Designing a minibinder against a Methanomicrobiaceae winged helix-turn-helix regulator

The binder covers a largely helical surface on this transcriptional regulator, formed by one stretch near the start of the chain and another near its end. Leucines, isoleucines and aromatic residues make up a hydrophobic patch there, with lysines and acidic residues around it. All structures here are models, and every effect on binding is computed from them rather than measured.

Target sequence: MVKKEKQALPEGALETVEESGGISEIYRALPEEETAILLKDIYHACSDIYRIKILFMLTKQPLCVCIIREVLDISDSRLSYHLKILQKAGLISGTSKGTWIIYELTKKGRFFSDLNIKISGKV

Starting binder, 88 residues: DEDDMTEEELEEELEEVLAEMKAMLKDNPQLFDIIVDLLNEIEDPSERLEMASLAAMMLAVQNGESGAIINRFGKMYNRAERRSRRKQ

In silico complex, binder last:
Amino acid sequence: MVKKEKQALPEGALETVEESGGISEIYRALPEEETAILLKDIYHACSDIYRIKILFMLTKQPLCVCIIREVLDISDSRLSYHLKILQKAGLISGTSKGTWIIYELTKKGRFFSDLNIKISGKV
Amino acid sequence: DEDDMTEEELEEELEEVLAEMKAMLKDNPQLFDIIVDLLNEIEDPSERLEMASLAAMMLAVQNGESGAIINRFGKMYNRAERRSRRKQ
Repeated sequence: MVKKEKQALPEGALETVEESGGISEIYRALPEEETAILLKDIYHACSDIYRIKILFMLTKQPLCVCIIREVLDISDSRLSYHLKILQKAGLISGTSKGTWIIYELTKKGRFFSDLNIKISGKV
Repeated sequence: DEDDMTEEELEEELEEVLAEMKAMLKDNPQLFDIIVDLLNEIEDPSERLEMASLAAMMLAVQNGESGAIINRFGKMYNRAERRSRRKQ
């Protein structure tokens, strides 16, 4: 494996951040790992038209995966991909009912979906 | 335990969060009003603080606030989320 070598800073680079308290303040001001992961998962979940449509449909009622697939007109594998992303972000949850999986919004998912509806209705 | 908050403490934190959100949304008071309306639909104080903290964290990111501010809202969210989950 290639050895890692830490590169020295260009001359004058540290001076560019002195008024903000230097590199130490930049590092201290970063979001903590847990916070960054939470933000990443939410933004990733909301950055796709199909996932926005899924959230929108679920504001009306819980739906089986078969209905969601029919409305979106996408493959099973593509739908599963989107549902996993929404579930990882904590926006939806699935419950088995016989051979069916029924998806519904979580509390977090309802809050953001209702917000998006109100913003969209004002355009 | 540190995660257990009195109703007075929950209301106090919510007021602080709402004041900060209002400041971040001073140029978009209509959006602030929408957020407040949605929060008022939530009956449980812990769940209300949970959602308010999450909304404030995301607004802080969009507004370019410091990581310290973002982290503070994130910690508020995590505490409130744990409290709300216990009530399910």

Each candidate is made from the baseline, the best design so far, and compared with it. Swaps always refer to binder residues.

I35->F/V61->Y is predicted to be neutral. On binder helix 2, F35 rests against target F111 and L115, which the isoleucine only grazed. On helix 3, Y61 covers target L39 and Y43 as the valine did. Binder E50 gains a salt bridge to target K107 and binder Q62 a hydrogen bond to target Y43, while binder N71 loses one to the target's L30 backbone. The added bulk brings no net gain, and the baseline stays.

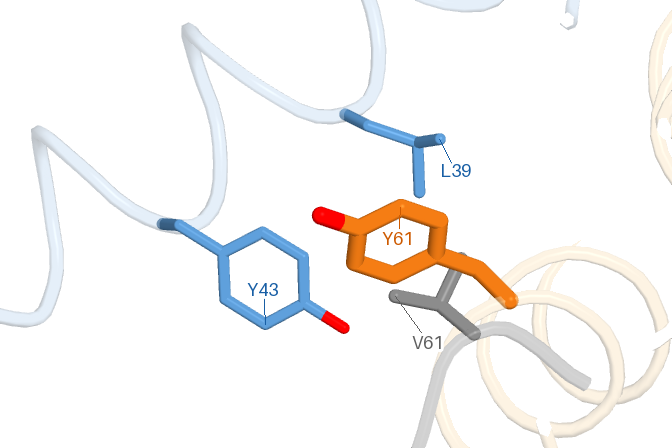
V61->Y beside target L39 and Y43, with the old side chain in gray, the new one in orange and target residues in blue. Here and below, any dashes link polar atoms that lie close in one sampled model; the text goes by what most predictions agree on, which may be fewer bonds.

Q30->D/L39->Y comes out behind in the prediction. Both sit on helix 2, where Q30 lies against target K122 and binder L39 against target F111. The model cannot place the altered binder with confidence, so there are no new contacts to explain the loss or assign it to either swap.

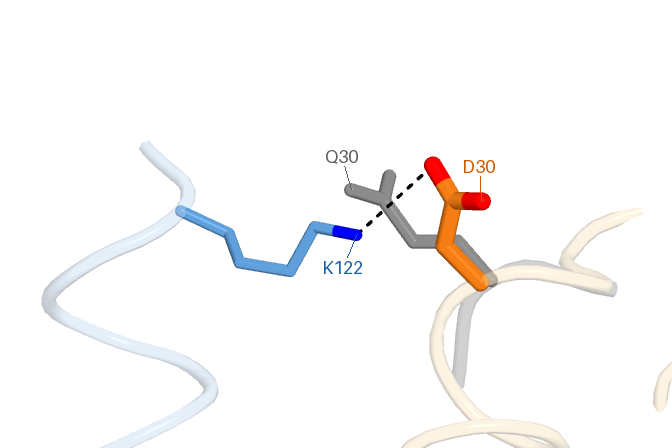
Q30->D with target K122.

L38->V/M58->F leaves predicted binding about level. The smaller valine on helix 2 still reaches all the leucine's partners, target F111, D114, L115 and K118. On helix 3, F58 keeps the methionine's contacts with target I42, Y43 and F112 and adds target L39. Binder E47 loses its salt bridge to target K107. Both swaps preserve hydrophobic packing, which may be why little changes, and neither is kept.

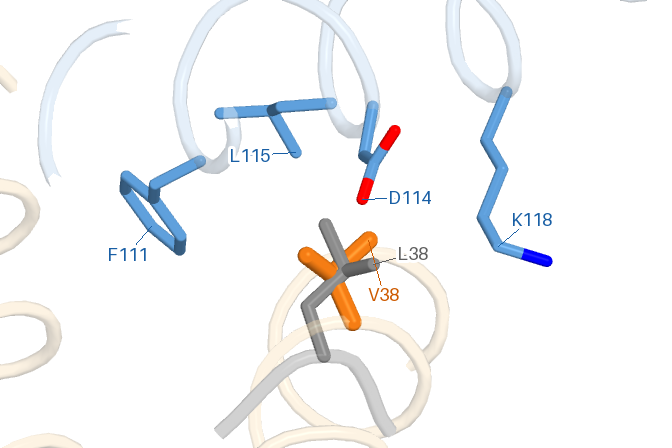
L38->V with target F111, D114, L115 and K118.

With L38->F/G67->A, the design is far less likely to bind, by the model, and has no reliable bound arrangement. A rigid ring may be too large for the leucine's place beside target F111 and L115. Alanine could also disturb helix 4, where binder G67 makes a backbone hydrogen bond with target A29. Either swap could be responsible.

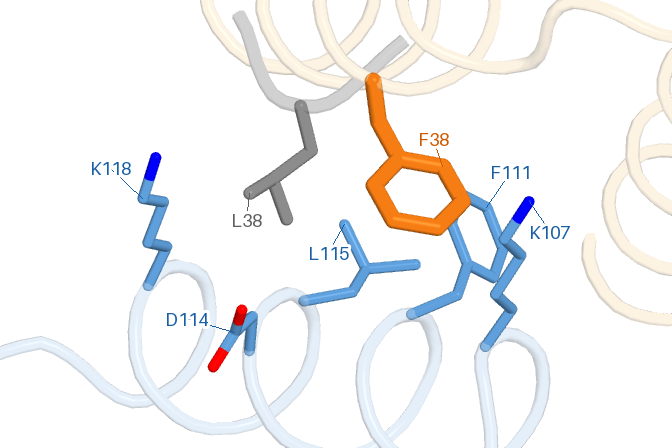
L38->F with target K107, F111, D114, L115 and K118.

M58->F alone is predicted to be neutral. The ring again adds target L39 to the methionine's contacts with target I42, Y43 and F112, so this site seems to accept either large hydrophobic side chain. The result also suggests that L38->V was tolerated in the earlier pairing. M58 stays.

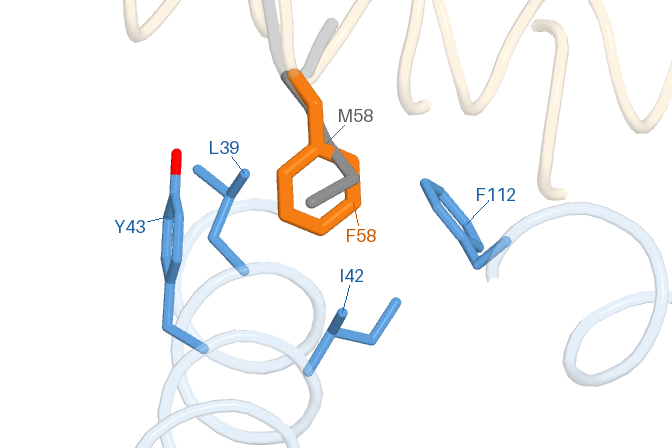
M58->F among target L39, I42, Y43 and F112.

N78->H makes no appreciable difference to the prediction. On helix 4, the histidine preserves the asparagine's hydrogen bond to target E34 and also lies against that side chain. One hydrogen bond donor apparently serves as well as the other, and the baseline is unchanged.

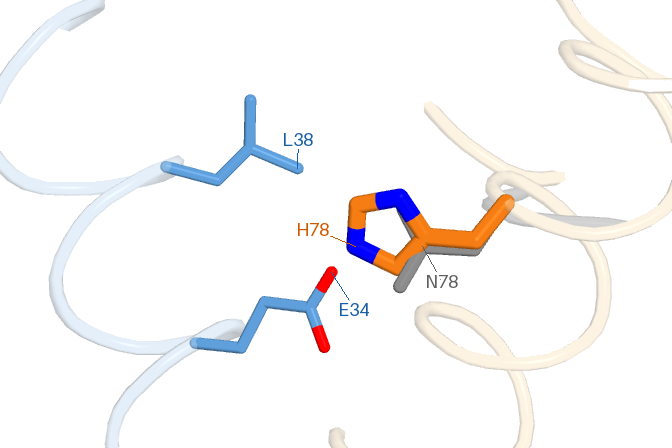
N78->H near target E34 and L38.

L38->K/Q88->H is a poorer predicted binder. Q88, at the binder's tail, only brushes target K107, whereas binder L38 is well engaged. Lysine there would bring a positive charge close to hydrophobic target F111 and L115 and to target K118, which might outweigh any attraction to target D114. That remains a guess, since the swaps come together and the model finds no dependable placement.

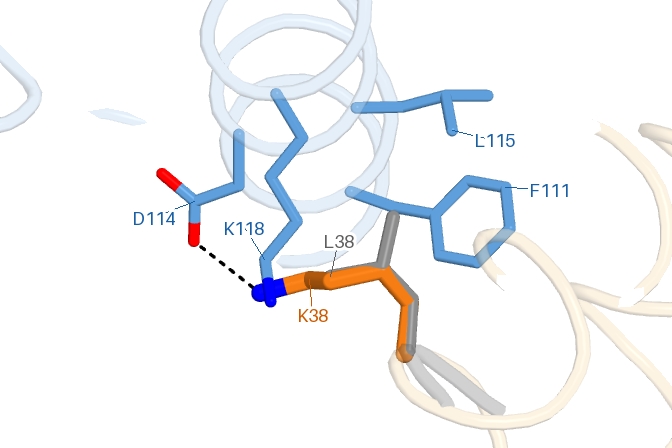
L38->K with target F111, D114, L115 and K118.

Q30->R neither helps nor hurts in the prediction. The glutamine's contact with target K122 gives way to a glancing one between the arginine and target K118. Losing it without penalty suggests that this edge of the interface contributes little. The swap is not kept.

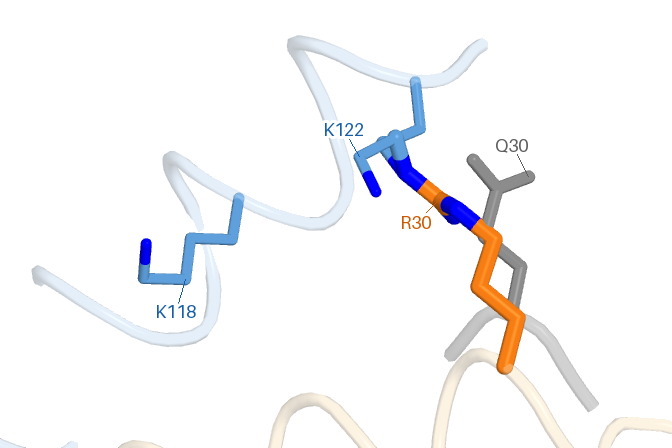
Q30->R near target K118 and K122.

V61->D comes out ahead in the prediction and becomes the baseline. The aspartate still sits against target L39 and Y43, and now forms a hydrogen bond with the tyrosine, whose hydroxyl is a natural partner for a carboxylate. Binder E50 also gains a salt bridge to target K107. That bridge appeared in the neutral candidate carrying Y61 too, so the short acidic side chain's fit with Y43 is the likelier explanation.

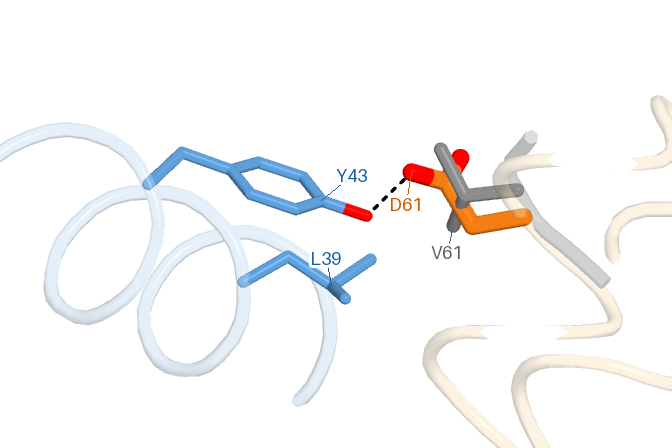
V61->D with target L39 and Y43.

D61->V/S84->R is predicted to destabilize the complex strongly. The restored valine touches only target L39, losing both the packing and the hydrogen bond with target Y43, and binder E50 loses its salt bridge. On helix 4, S84 grazed target K107, while arginine finds no lasting partner. Undoing the aspartate probably accounts for some of the drop, and a positive charge near K107 may add to it.

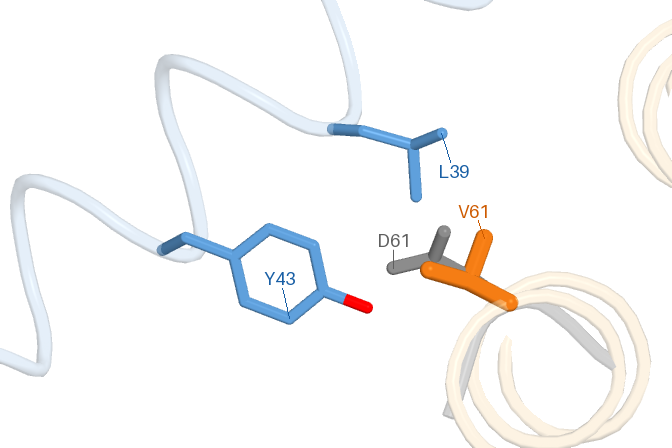
D61->V with target L39 and Y43.

L31->A/S66->V is predicted to be deleterious. On helix 2, alanine scarcely reaches target I119, which the leucine covered. In the loop before helix 4, valine touches target A29 as lightly as serine did. The salt bridge from binder E50 is also lost. Reduced hydrophobic packing on I119 is a plausible cause, though no single swap tests it.

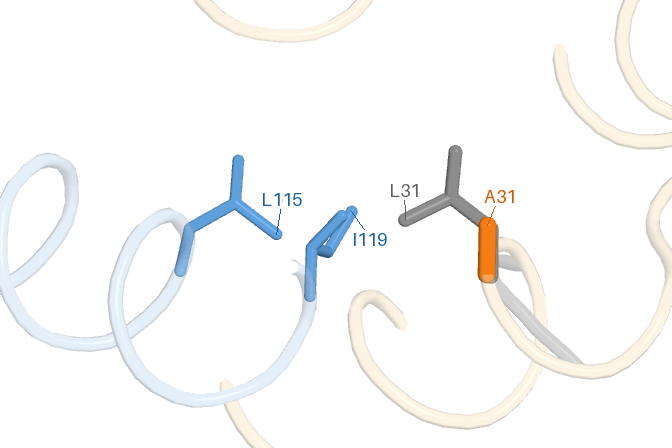
L31->A near target L115 and I119.

I42->V/D61->F also falls behind in the prediction. Shortening binder I42, in a loop, removes a faint contact with target F111. F61 lies against target L39 and Y43 but cannot make the aspartate's hydrogen bond, and the E50 salt bridge goes as well. This fits the idea that position 61 benefits more from a polar partner for Y43 than from bulk. D61 stays.

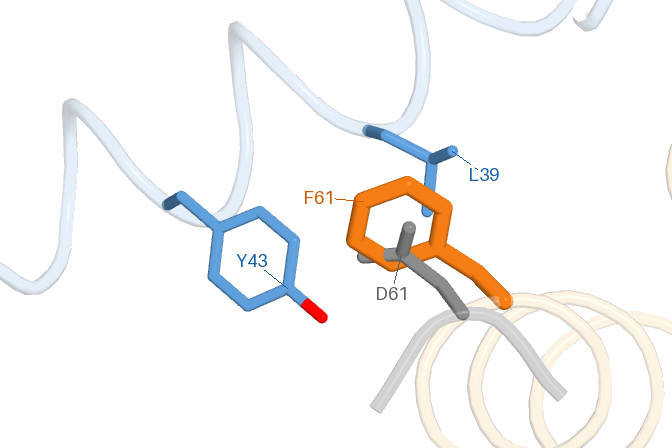
D61->F with target L39 and Y43.

The candidate Q62->W/G74->S is less likely to bind, by the model. On helix 3, W62 turns a marginal contact with target Y43 into packing and a hydrogen bond. On helix 4, S74 does the same with target T35. These richer contacts do not explain the loss, and they show that another hydrogen bond is no guarantee of a better prediction.

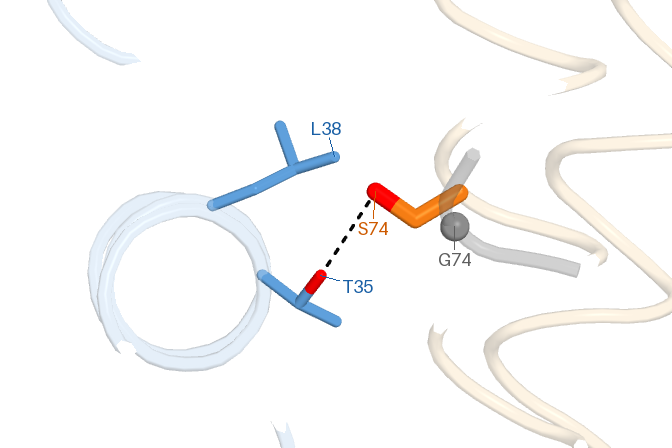
G74->S near target T35 and L38.

E47->D/N71->D is a better predicted binder, and both swaps join the baseline. On helix 3, D47 forms a salt bridge with target K107, which E47 merely lay against in the previous baseline. On helix 4, D71 retains the asparagine's packing on target P31 and E32 and its hydrogen bond to the E32 backbone, and adds a hydrogen bond to target T35. The new polar contacts may outweigh the cost of placing an acid near E32, but the two contributions cannot be separated.

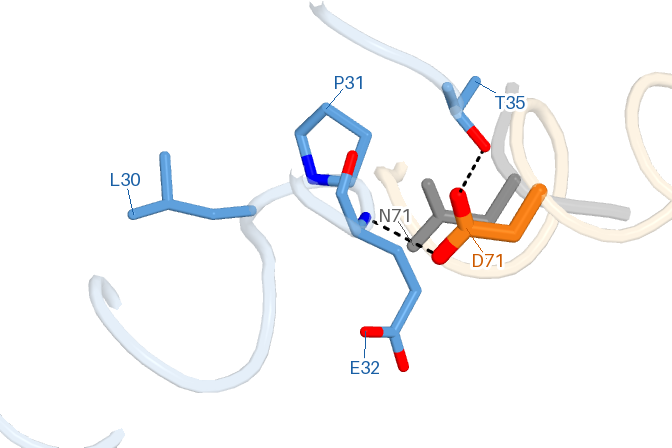
N71->D with target L30, P31, E32 and T35.

Q62->V/G67->S comes out behind in the prediction. V62 only skims target Y43, much like the glutamine. S67 still hydrogen bonds to the backbone of target A29 and adds contact with target P31, but the backbone-to-backbone bond of the glycine is no longer seen. Both candidates that replace G67 fare worse, hinting that glycine suits this close approach, although each carries a second swap.

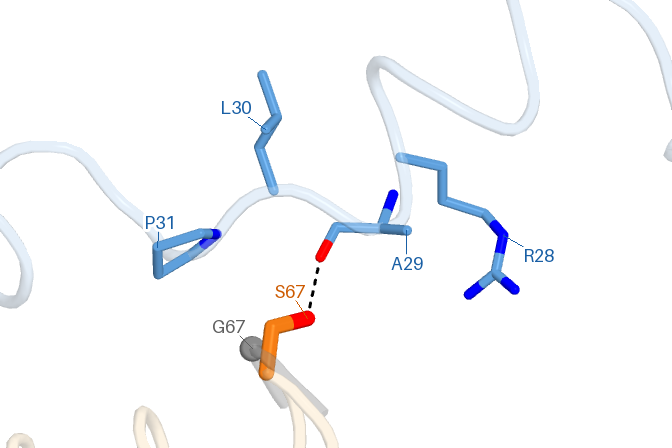
G67->S beside target R28, A29, L30 and P31.

L38->T/N78->M is predicted to stabilize the complex and becomes the baseline. T38 keeps contact with target F111, D114 and L115 but leaves target K118, which now forms a salt bridge with binder E41. Binder I34 gains packing on target I119, and M78 trades a hydrogen bond to target E34 for packing against it. The small threonine may let K118 reach E41. Valine is similar in size and brought no gain, however, so threonine's hydroxyl or the methionine could matter too.

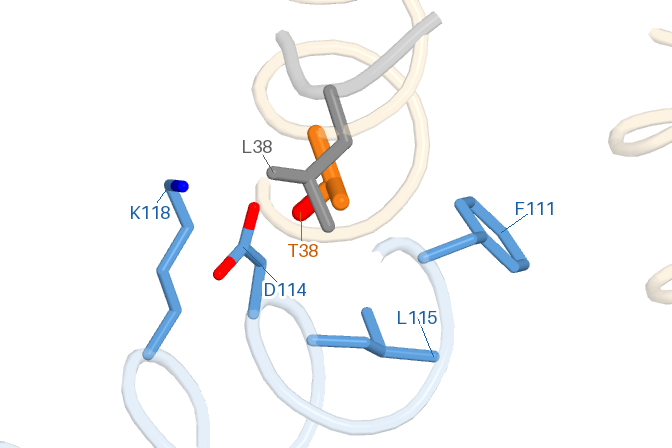
L38->T with target F111, D114, L115 and K118.

The best design overall carries L38->T/E47->D/V61->D/N71->D/N78->M. It is a far better predicted binder than the start, and its interface is modeled with confidence.

Final sequence: DEDDMTEEELEEELEEVLAEMKAMLKDNPQLFDIIVDTLNEIEDPSDRLEMASLAAMMLADQNGESGAIIDRFGKMYMRAERRSRRKQ

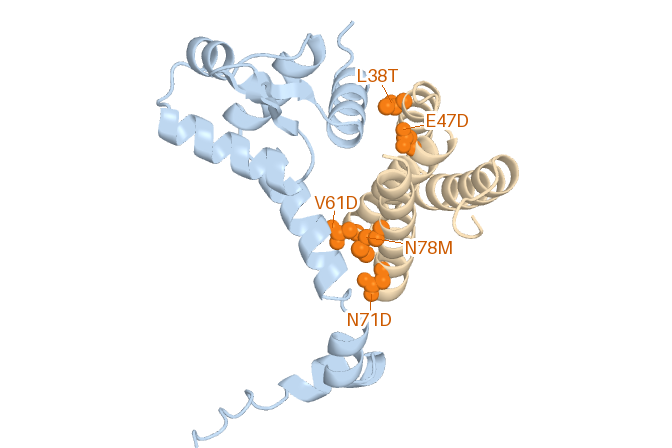
The final complex, with the target in pale blue, the binder in pale orange and the side chains that differ from the start as orange spheres.

The predictions favor a hydrophobic center with short polar side chains around it. Binder L39, M51, L54, A55, M57 and M58 cover target L38, L39, I42, Y43, F111 and F112, while binder L31 and I34 cover target I119. The clearest preference, supported by a single swap, is aspartate at binder position 61 facing target Y43. Paired swaps support threonine at binder 38, aspartate at 47 and 71, and methionine at 78. In the best model, binder D47 and E50 pair with target K107, binder E41 with target K118, and binder K75 with target E32.

The predictions argue against replacing binder D61 with a hydrophobic residue. Less firmly, because the swaps came in pairs, they disfavor a ring or a positive charge at binder 38, trimming binder L31, and replacing binder G67 or Q62. Extra bulk or extra contacts alone do not reliably improve predicted binding to this surface.